# Changes to a minibinder against a Nonomuraea anti-sigma factor antagonist

The target is an anti-sigma factor antagonist from Nonomuraea.

Target sequence: MARLVIDMERHGDVDVVRLTGELDMSSKHLLTTALAGPLAAERPRIVLDMAGLRFCDSSGLWQLIDSQRRAESRGGGLRLAGVRGVLARLLTITQLVDQFPPYGSLEDACHWSSLR

Starting binder, the first baseline: NKKGKKVKKELKITEKKKKGGIVEIKIEIDVTEGGKKEKYILKIELENPTEDDLEQVEFFAELAKNAKTSHIEEILLFLAFSMGSGFSFERKQ

In silico complex, binder last:
Amino acid sequence: MARLVIDMERHGDVDVVRLTGELDMSSKHLLTTALAGPLAAERPRIVLDMAGLRFCDSSGLWQLIDSQRRAESRGGGLRLAGVRGVLARLLTITQLVDQFPPYGSLEDACHWSSLR
Amino acid sequence: NKKGKKVKKELKITEKKKKGGIVEIKIEIDVTEGGKKEKYILKIELENPTEDDLEQVEFFAELAKNAKTSHIEEILLFLAFSMGSGFSFERKQ
């Protein structure tokens, strides 16, 4: 029984990565592996769908930050959709909401301006 | 209004290597707000930490320093419960 399950799909030129379960020290390597392909693209456009994520600790958040930095270093970006519960609280108290702005829906998060 | 209130925060992080590959990290955050002083102390033990583990600790310590005073304890304990093989926490006024 996997503590974290990752499903991948593509919406246009945006990679959508759905996380279900727990993102922590023991499972974060699964996200690293799943993101290897999307992050290799020129100007990656990645959306993590967090709606099924039931738990995230400091190691999980650290992984999200690292993944976003890697996407940005290639001229792209990484967005979070469906952030709620503990992760929403964590982003608020650590003042990371500007770095991970809330998107109201997966569809909104996938709307990447062509004029960027 | 933060402009009308004097707030000063200082962060100090020290490392101490212990037996068995354990590294103790002491995080001290001193807060002076409107003449009132508080000190937050977290000591966290890490078993055989990687460089990435140490960077994570430093990152979250900085986030705690920069947070609202009322959130410092919660961020430090969040880090401790996630990473520490053992820890102690103290708040002094």
């Amino acid at each position: 029984m996997a503590r974290l399950v990752i499903d991948m799909e593509r919406h246009g030129d945006v990679d959508v990565v759905r996380l279900t379960g727990e993102l922590d020290m023991s499972s974060k390597h699964l996200l690293t592996t799943a993101l290897a392909g999307p992050l290799a693209a020129e100007r990656p456009r990645i959306v993590l769908d967090m709606a099924g994520l039931r738990f995230c600790d400091s190691s999980g958040l650290w992984q999200l930050i690292d993944s976003q930095r890697r996407a940005e270093s290639r001229g792209g970006g990484l967005r979070l959709a469906g952030v709620r519960g503990v992760l929403a609280r964590l982003l608020t108290i650590t003042q990371l909401v500007d770095q991970f702005p809330p998107y109201g829906s997966l569809e909104d998060a996938c709307h990447w301006s062509s004029l960027r | 209004n933060k402009k009308g209130k004097k707030v000063k925060k200082e962060l100090k992080i020290t490392e101490k290597k212990k037996k068995g590959g354990i590294v103790e990290i002491k995080i001290e955050i001193d807060v002076t707000e409107g003449g009132k002083k508080e000190k937050y102390i977290l000591k966290i033990e890490l078993e055989n930490p990687t460089e990435d583990d140490l960077e994570q600790v430093e990152f979250f310590a900085e986030l705690a320093k920069n947070a609202k005073t009322s959130h410092i304890e919660e961020i430090l304990l969040f880090l401790a419960f996630s990473m520490g093989s053992g820890f102690s926490f103290e708040r002094k006024q």

Every complex described here is a computed model, and every binding outcome is a prediction rather than a measurement.

## The binder's second helix, facing target Ser58 and Arg89

With leucine in place of Phe78 and tyrosine in place of Leu79, the binder's predicted binding is weaker. Phe78 lies against target Asp57, Ser58 and Leu90, whereas leucine reaches only Leu90. Tyr79 settles against target Ser58, but binder Ser82 loses its hydrogen bond to Asp57. The broad ring at 78 probably covers this patch better.

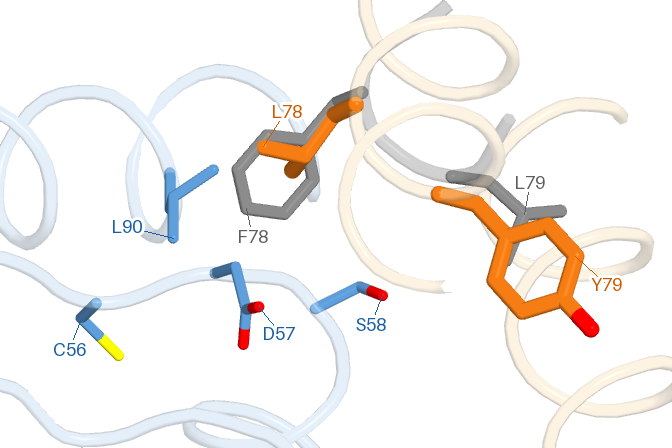
Leucine in place of Phe78 and tyrosine in place of Leu79 near target Asp57, Ser58 and Leu90, with old side chains gray, new ones orange and target residues blue. The close-ups each come from a single predicted structure, whose polar contacts are dashed; the discussion ignores those that don't recur across predictions.

Methionine in place of Phe60, aspartate in place of Glu74 and glycine in place of Ser82 weaken predicted binding. On the first helix, Met60 gives up target Leu61 and Trp62. Asp74 keeps the salt bridge to target Arg89 but falls short of Ile93, and Gly82 trades serine's contacts for a backbone hydrogen bond to target Ser59. Lost nonpolar packing is a plausible cause.

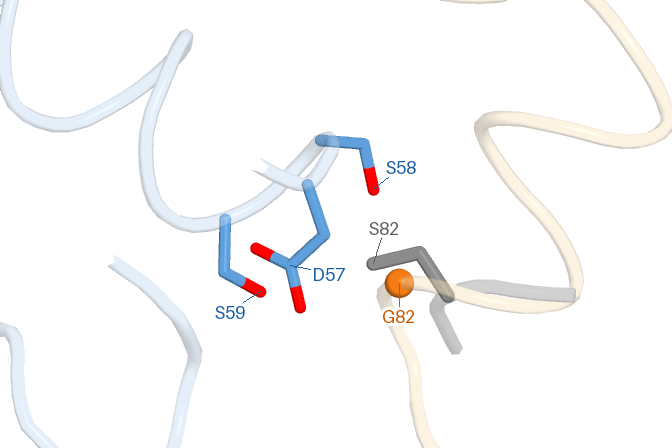
Glycine in place of Ser82, beside target Asp57, Ser58 and Ser59.

A mutant with methionine in place of both Glu74 and Leu79 has weaker predicted binding. Met74 still meets target Ile93 but has no charge to pair with Arg89. Met79, like leucine, only grazes target Ser58, so the missing salt bridge is the likelier explanation.

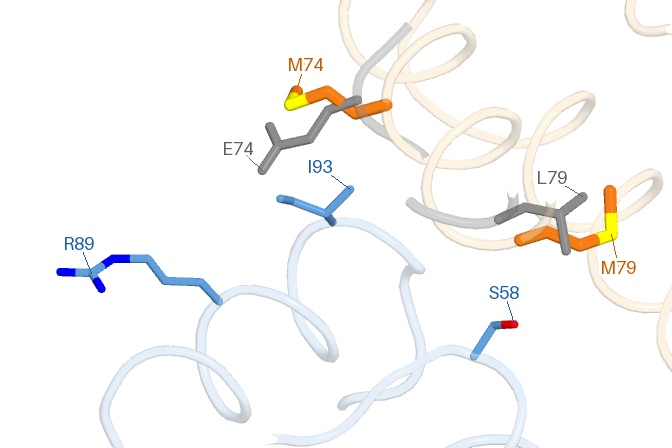
Methionine in place of Glu74 and Leu79, with target Ser58, Arg89 and Ile93.

## Around target Met25, Ser58 and Trp62

Tyrosine in place of both Phe59 and Met83 makes predicted binding stronger, and this mutant becomes the baseline. Tyr59 rests on target Trp62 and Ile65 as phenylalanine does. Met83, on the second helix, hardly reaches the target, while Tyr83 lies against its Met25. That added packing may account for the gain, though neither change is tested alone.

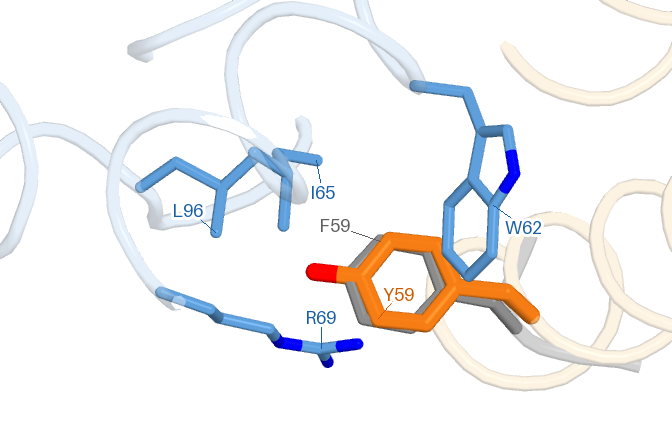
Tyrosine in place of Phe59, among target Trp62, Ile65, Arg69 and Leu96.

With asparagine in place of Ala67 and glutamine in place of Ser82, predicted binding is much weaker. Asn67, in a binder loop, hydrogen-bonds to target Gln95, but neighboring Asn66 loses its own bond there. Gln82 keeps a hydrogen bond to target Ser58 without serine's close fit against Asp57 and Ser58, and binder Tyr83 leaves Met25. Glutamine may be too long for this spot.

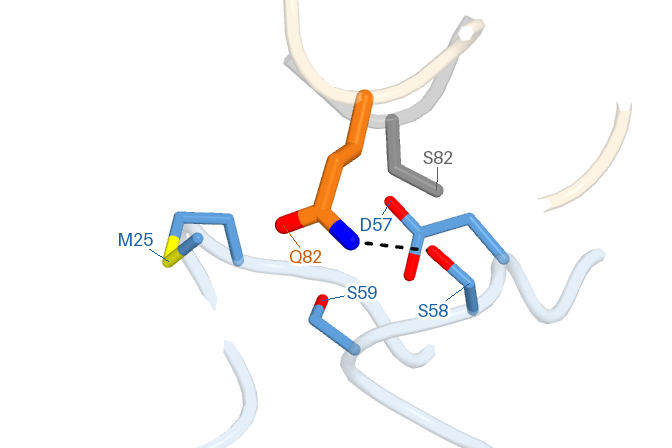
Glutamine in place of Ser82, near target Met25, Asp57, Ser58 and Ser59.

Methionine in place of Leu79 and isoleucine in place of Ser82 leave predicted binding far weaker. The model finds no reliable arrangement of the complex, so contacts cannot be compared. A branched side chain at 82 could crowd target Asp57 and Ser58.

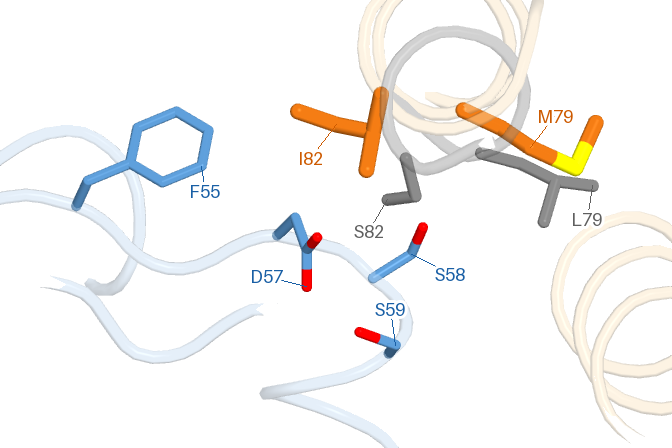
Isoleucine in place of Ser82 and methionine in place of Leu79, by target Asp57, Ser58 and Ser59.

Glycine in place of both Gln56 and Ser82, with tyrosine in place of Phe87, strengthens predicted binding, and all three changes enter the baseline. Both glycines only skim the target, and Tyr87, on a strand, makes no lasting contact. Elsewhere, binder Asp53 gains a salt bridge to target Lys28 and contact with Met25, while the backbone of binder Phe78 hydrogen-bonds to target Ser58. Removing side chains may let the helices sit closer.

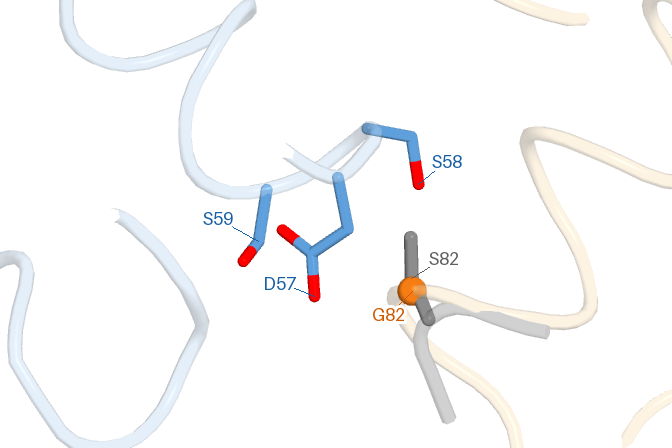
Glycine in place of Ser82, with target Asp57, Ser58 and Ser59.

## The nonpolar surface from target Leu61 to Ile93

Glutamine in place of Glu74 and histidine in place of Phe78 give weaker predicted binding. The salt bridge to target Arg89 becomes a hydrogen bond, and position 74 no longer leans on Ile93. The smaller, more polar His78 ring retains target Leu90 but stops packing against Asp57, Ser58 and Leu61. Either loss could matter.

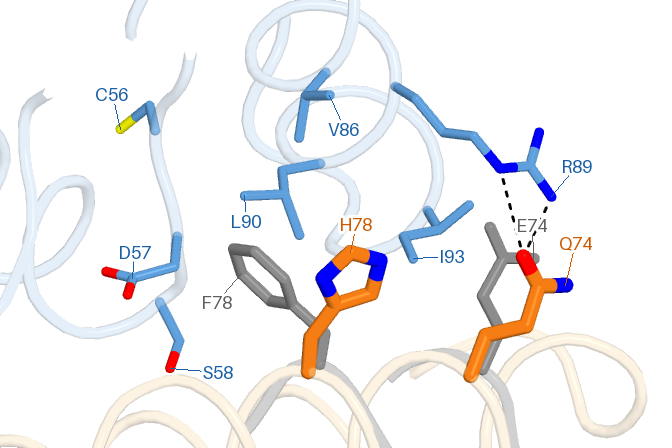
Histidine in place of Phe78 and glutamine in place of Glu74, near target Ser58, Arg89, Leu90 and Ile93.

For leucine in place of Gly56 and tyrosine in place of Ile75, predicted binding is much weaker. The binder cannot be placed with confidence. In the baseline, Ile75 nestles against target Ile93 and Thr94, and Gly56 sits by target Trp62, so added bulk at either site might obstruct the fit.

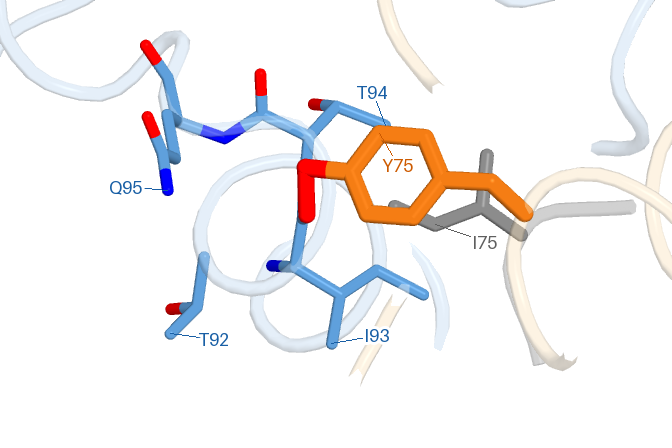
Tyrosine in place of Ile75, beside target Ile93, Thr94 and Gln95.

Methionine in place of both Tyr59 and His71, with histidine in place of Phe60, greatly weakens predicted binding. The methionines keep the same target partners: Trp62 and Ile65 for position 59, Ile93 for 71. His60 gains a hydrogen bond to the backbone of target Ser58 but loses Leu61. A polar ring may suit this hydrophobic patch poorly, although its effect is not isolated.

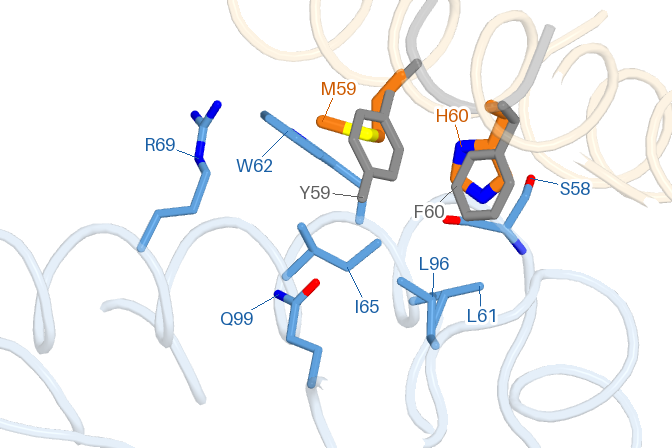
Histidine in place of Phe60 and methionine in place of Tyr59, with target Ser58, Leu61, Trp62 and Ile65.

## The binder's connecting loop and its flanking helices

With arginine in place of Lys68 and isoleucine in place of Leu79, predicted binding is about the same, and the baseline stands. Loop position 68 stays positive and only brushes target Gln95. Position 79 loses a backbone hydrogen bond to target Ser58 while binder Phe60 picks up target Ile65, perhaps an even trade.

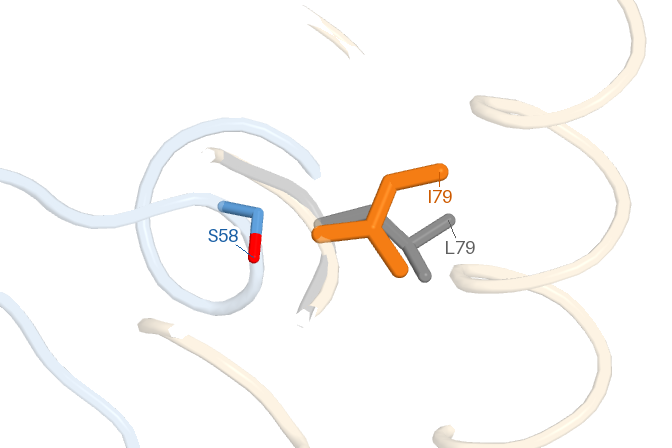
Isoleucine in place of Leu79, next to target Ser58.

Glutamine in place of Glu62 and glutamate in place of Ser70 leave predicted binding essentially unchanged, and neither is kept. These helical binder positions have no persistent target contact before or after, which probably explains why their charge matters little.

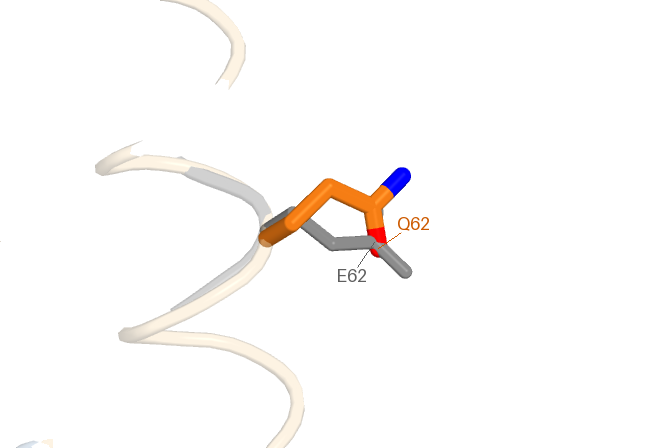
Glutamine in place of Glu62, with no target residue near enough to draw.

A mutant with glutamine in place of Lys68 and methionine in place of Ile75 shows weaker predicted binding. Gln68 remains at the fringe of target Gln95, and Met75 keeps target Ile93 and Thr94. Farther away, binder Asp52 loses a salt bridge to target Lys28. The contacts at the changed positions do not explain the result.

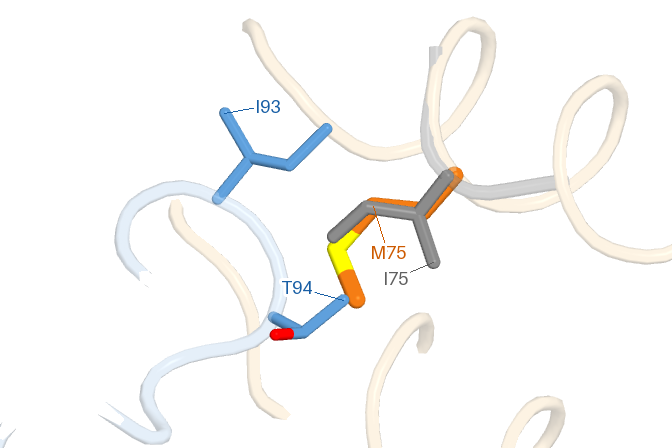
Methionine in place of Ile75, beside target Ile93 and Thr94.

## Across both binder helices

Phenylalanine in place of Leu63, glycine in place of Glu74 and glutamine in place of Phe78 make predicted binding far weaker. Phe63 extends beyond target Thr94 to Gln95 and Leu96. However, Gly74 forfeits the salt bridge to target Arg89, and Gln78, though it gains Ile93, no longer covers Asp57, Ser58 and Leu61. Losing both charge and ring probably outweighs the new contacts.

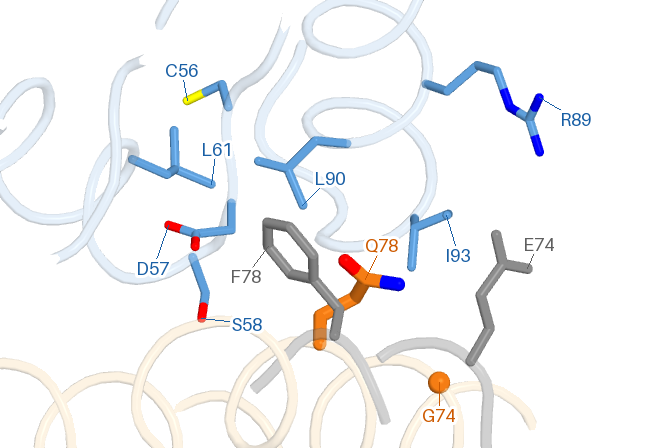
Glutamine in place of Phe78 and glycine in place of Glu74, near target Ser58, Leu61, Arg89 and Ile93.

With glutamate in place of Tyr59, proline in place of Leu63 and arginine in place of Glu74, predicted binding is much weaker. No dependable complex emerges, leaving only chemical inference. Glutamate brings charge to target Trp62 and Ile65, proline can break the binder's first helix, and arginine would face the like-charged target Arg89.

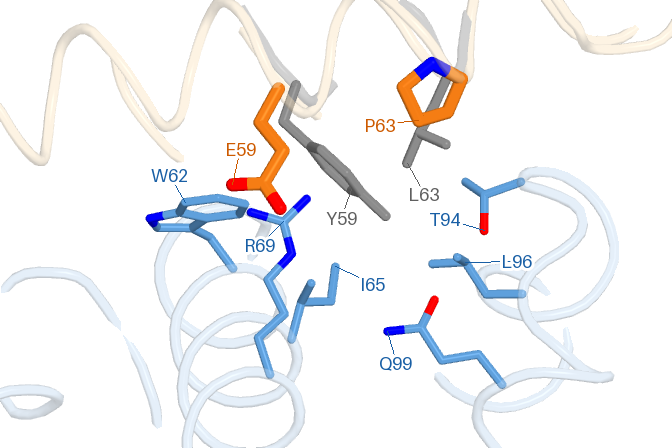
Glutamate in place of Tyr59 and proline in place of Leu63, overlaid on the baseline's pose near target Trp62, Ile65 and Thr94.

Phenylalanine in place of Asp52 and tyrosine in place of Phe78 give stronger predicted binding, making this mutant the baseline. Asp52 pairs with target Lys28 but also sits near the negative Asp66. Phe52 drops both interactions and lies against target Trp62, Gln63 and Asp66. Tyr78 keeps phenylalanine's contacts and adds hydrogen bonds to the backbone of target Cys56 and Asp57, presumably through its hydroxyl. Both changes plausibly contribute.

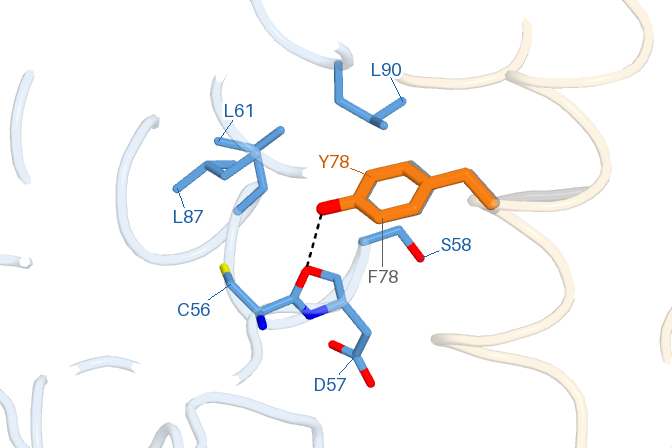
Tyrosine in place of Phe78, among target Cys56, Asp57, Ser58, Leu61 and Leu90.

Glycine in place of Asp53, glutamine in place of Glu74 and arginine in place of Leu79 sharply weaken predicted binding. Gly53 loses target Met25 and the Lys28 salt bridge, while Gln74 reduces the pairing with target Arg89 to a hydrogen bond. Arg79 keeps its backbone bond to target Ser58, but binder Tyr78 loses its own, along with contact to Leu61. Removing the acidic partners of the target's positive residues is a likely cost.

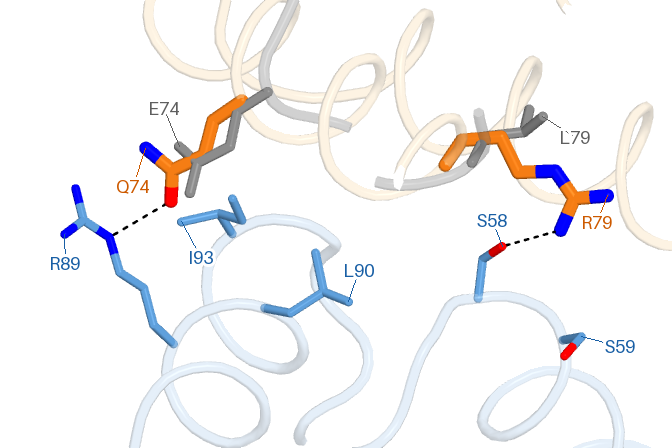
Glutamine in place of Glu74 and arginine in place of Leu79, with target Ser58, Arg89 and Ile93.

## The whole interface

The best design overall carries phenylalanine in place of Asp52, glycine in place of Gln56 and Ser82, and tyrosine in place of Phe59, Phe78, Met83 and Phe87. Its predicted binding is far stronger than the starting binder's, and its interface is modelled with confidence.

Final binder: NKKGKKVKKELKITEKKKKGGIVEIKIEIDVTEGGKKEKYILKIELENPTEFDLEGVEYFAELAKNAKTSHIEEILLYLAFGYGSGYSFERKQ

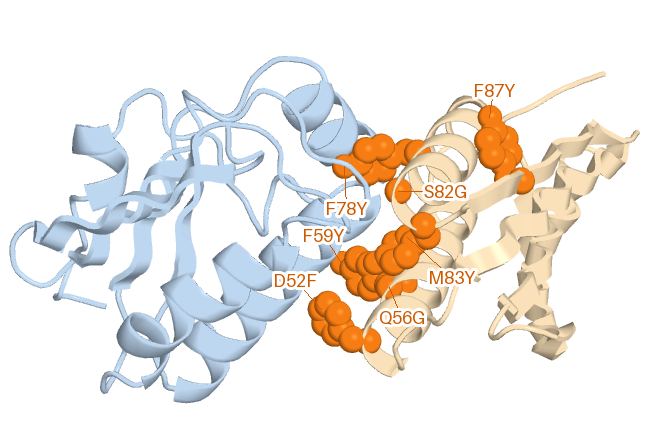
The final complex, with the target pale blue, the binder pale orange and side chains that differ from the start as orange spheres.

Because the changes come in groups, the preference at each position is an inference. On the binder's first helix, the predictions favor aromatic rings at 52, 59 and 60 around target Trp62, with aspartate at 53 facing target Lys28. On the second helix, they favor glutamate at 74 for target Arg89, isoleucine at 75 against target Ile93 and Thr94, and tyrosine at 83 against target Met25. Binder position 78 does best with tyrosine, which covers target Leu61 and Leu90 while bonding to the nearby backbone. The favored design leaves room at binder positions 56 and 82 by using glycine.

The predictions argue against larger side chains at 82, smaller or nonaromatic replacements for the rings at 60 and 78, and removing the negative charges that face target Lys28 and Arg89.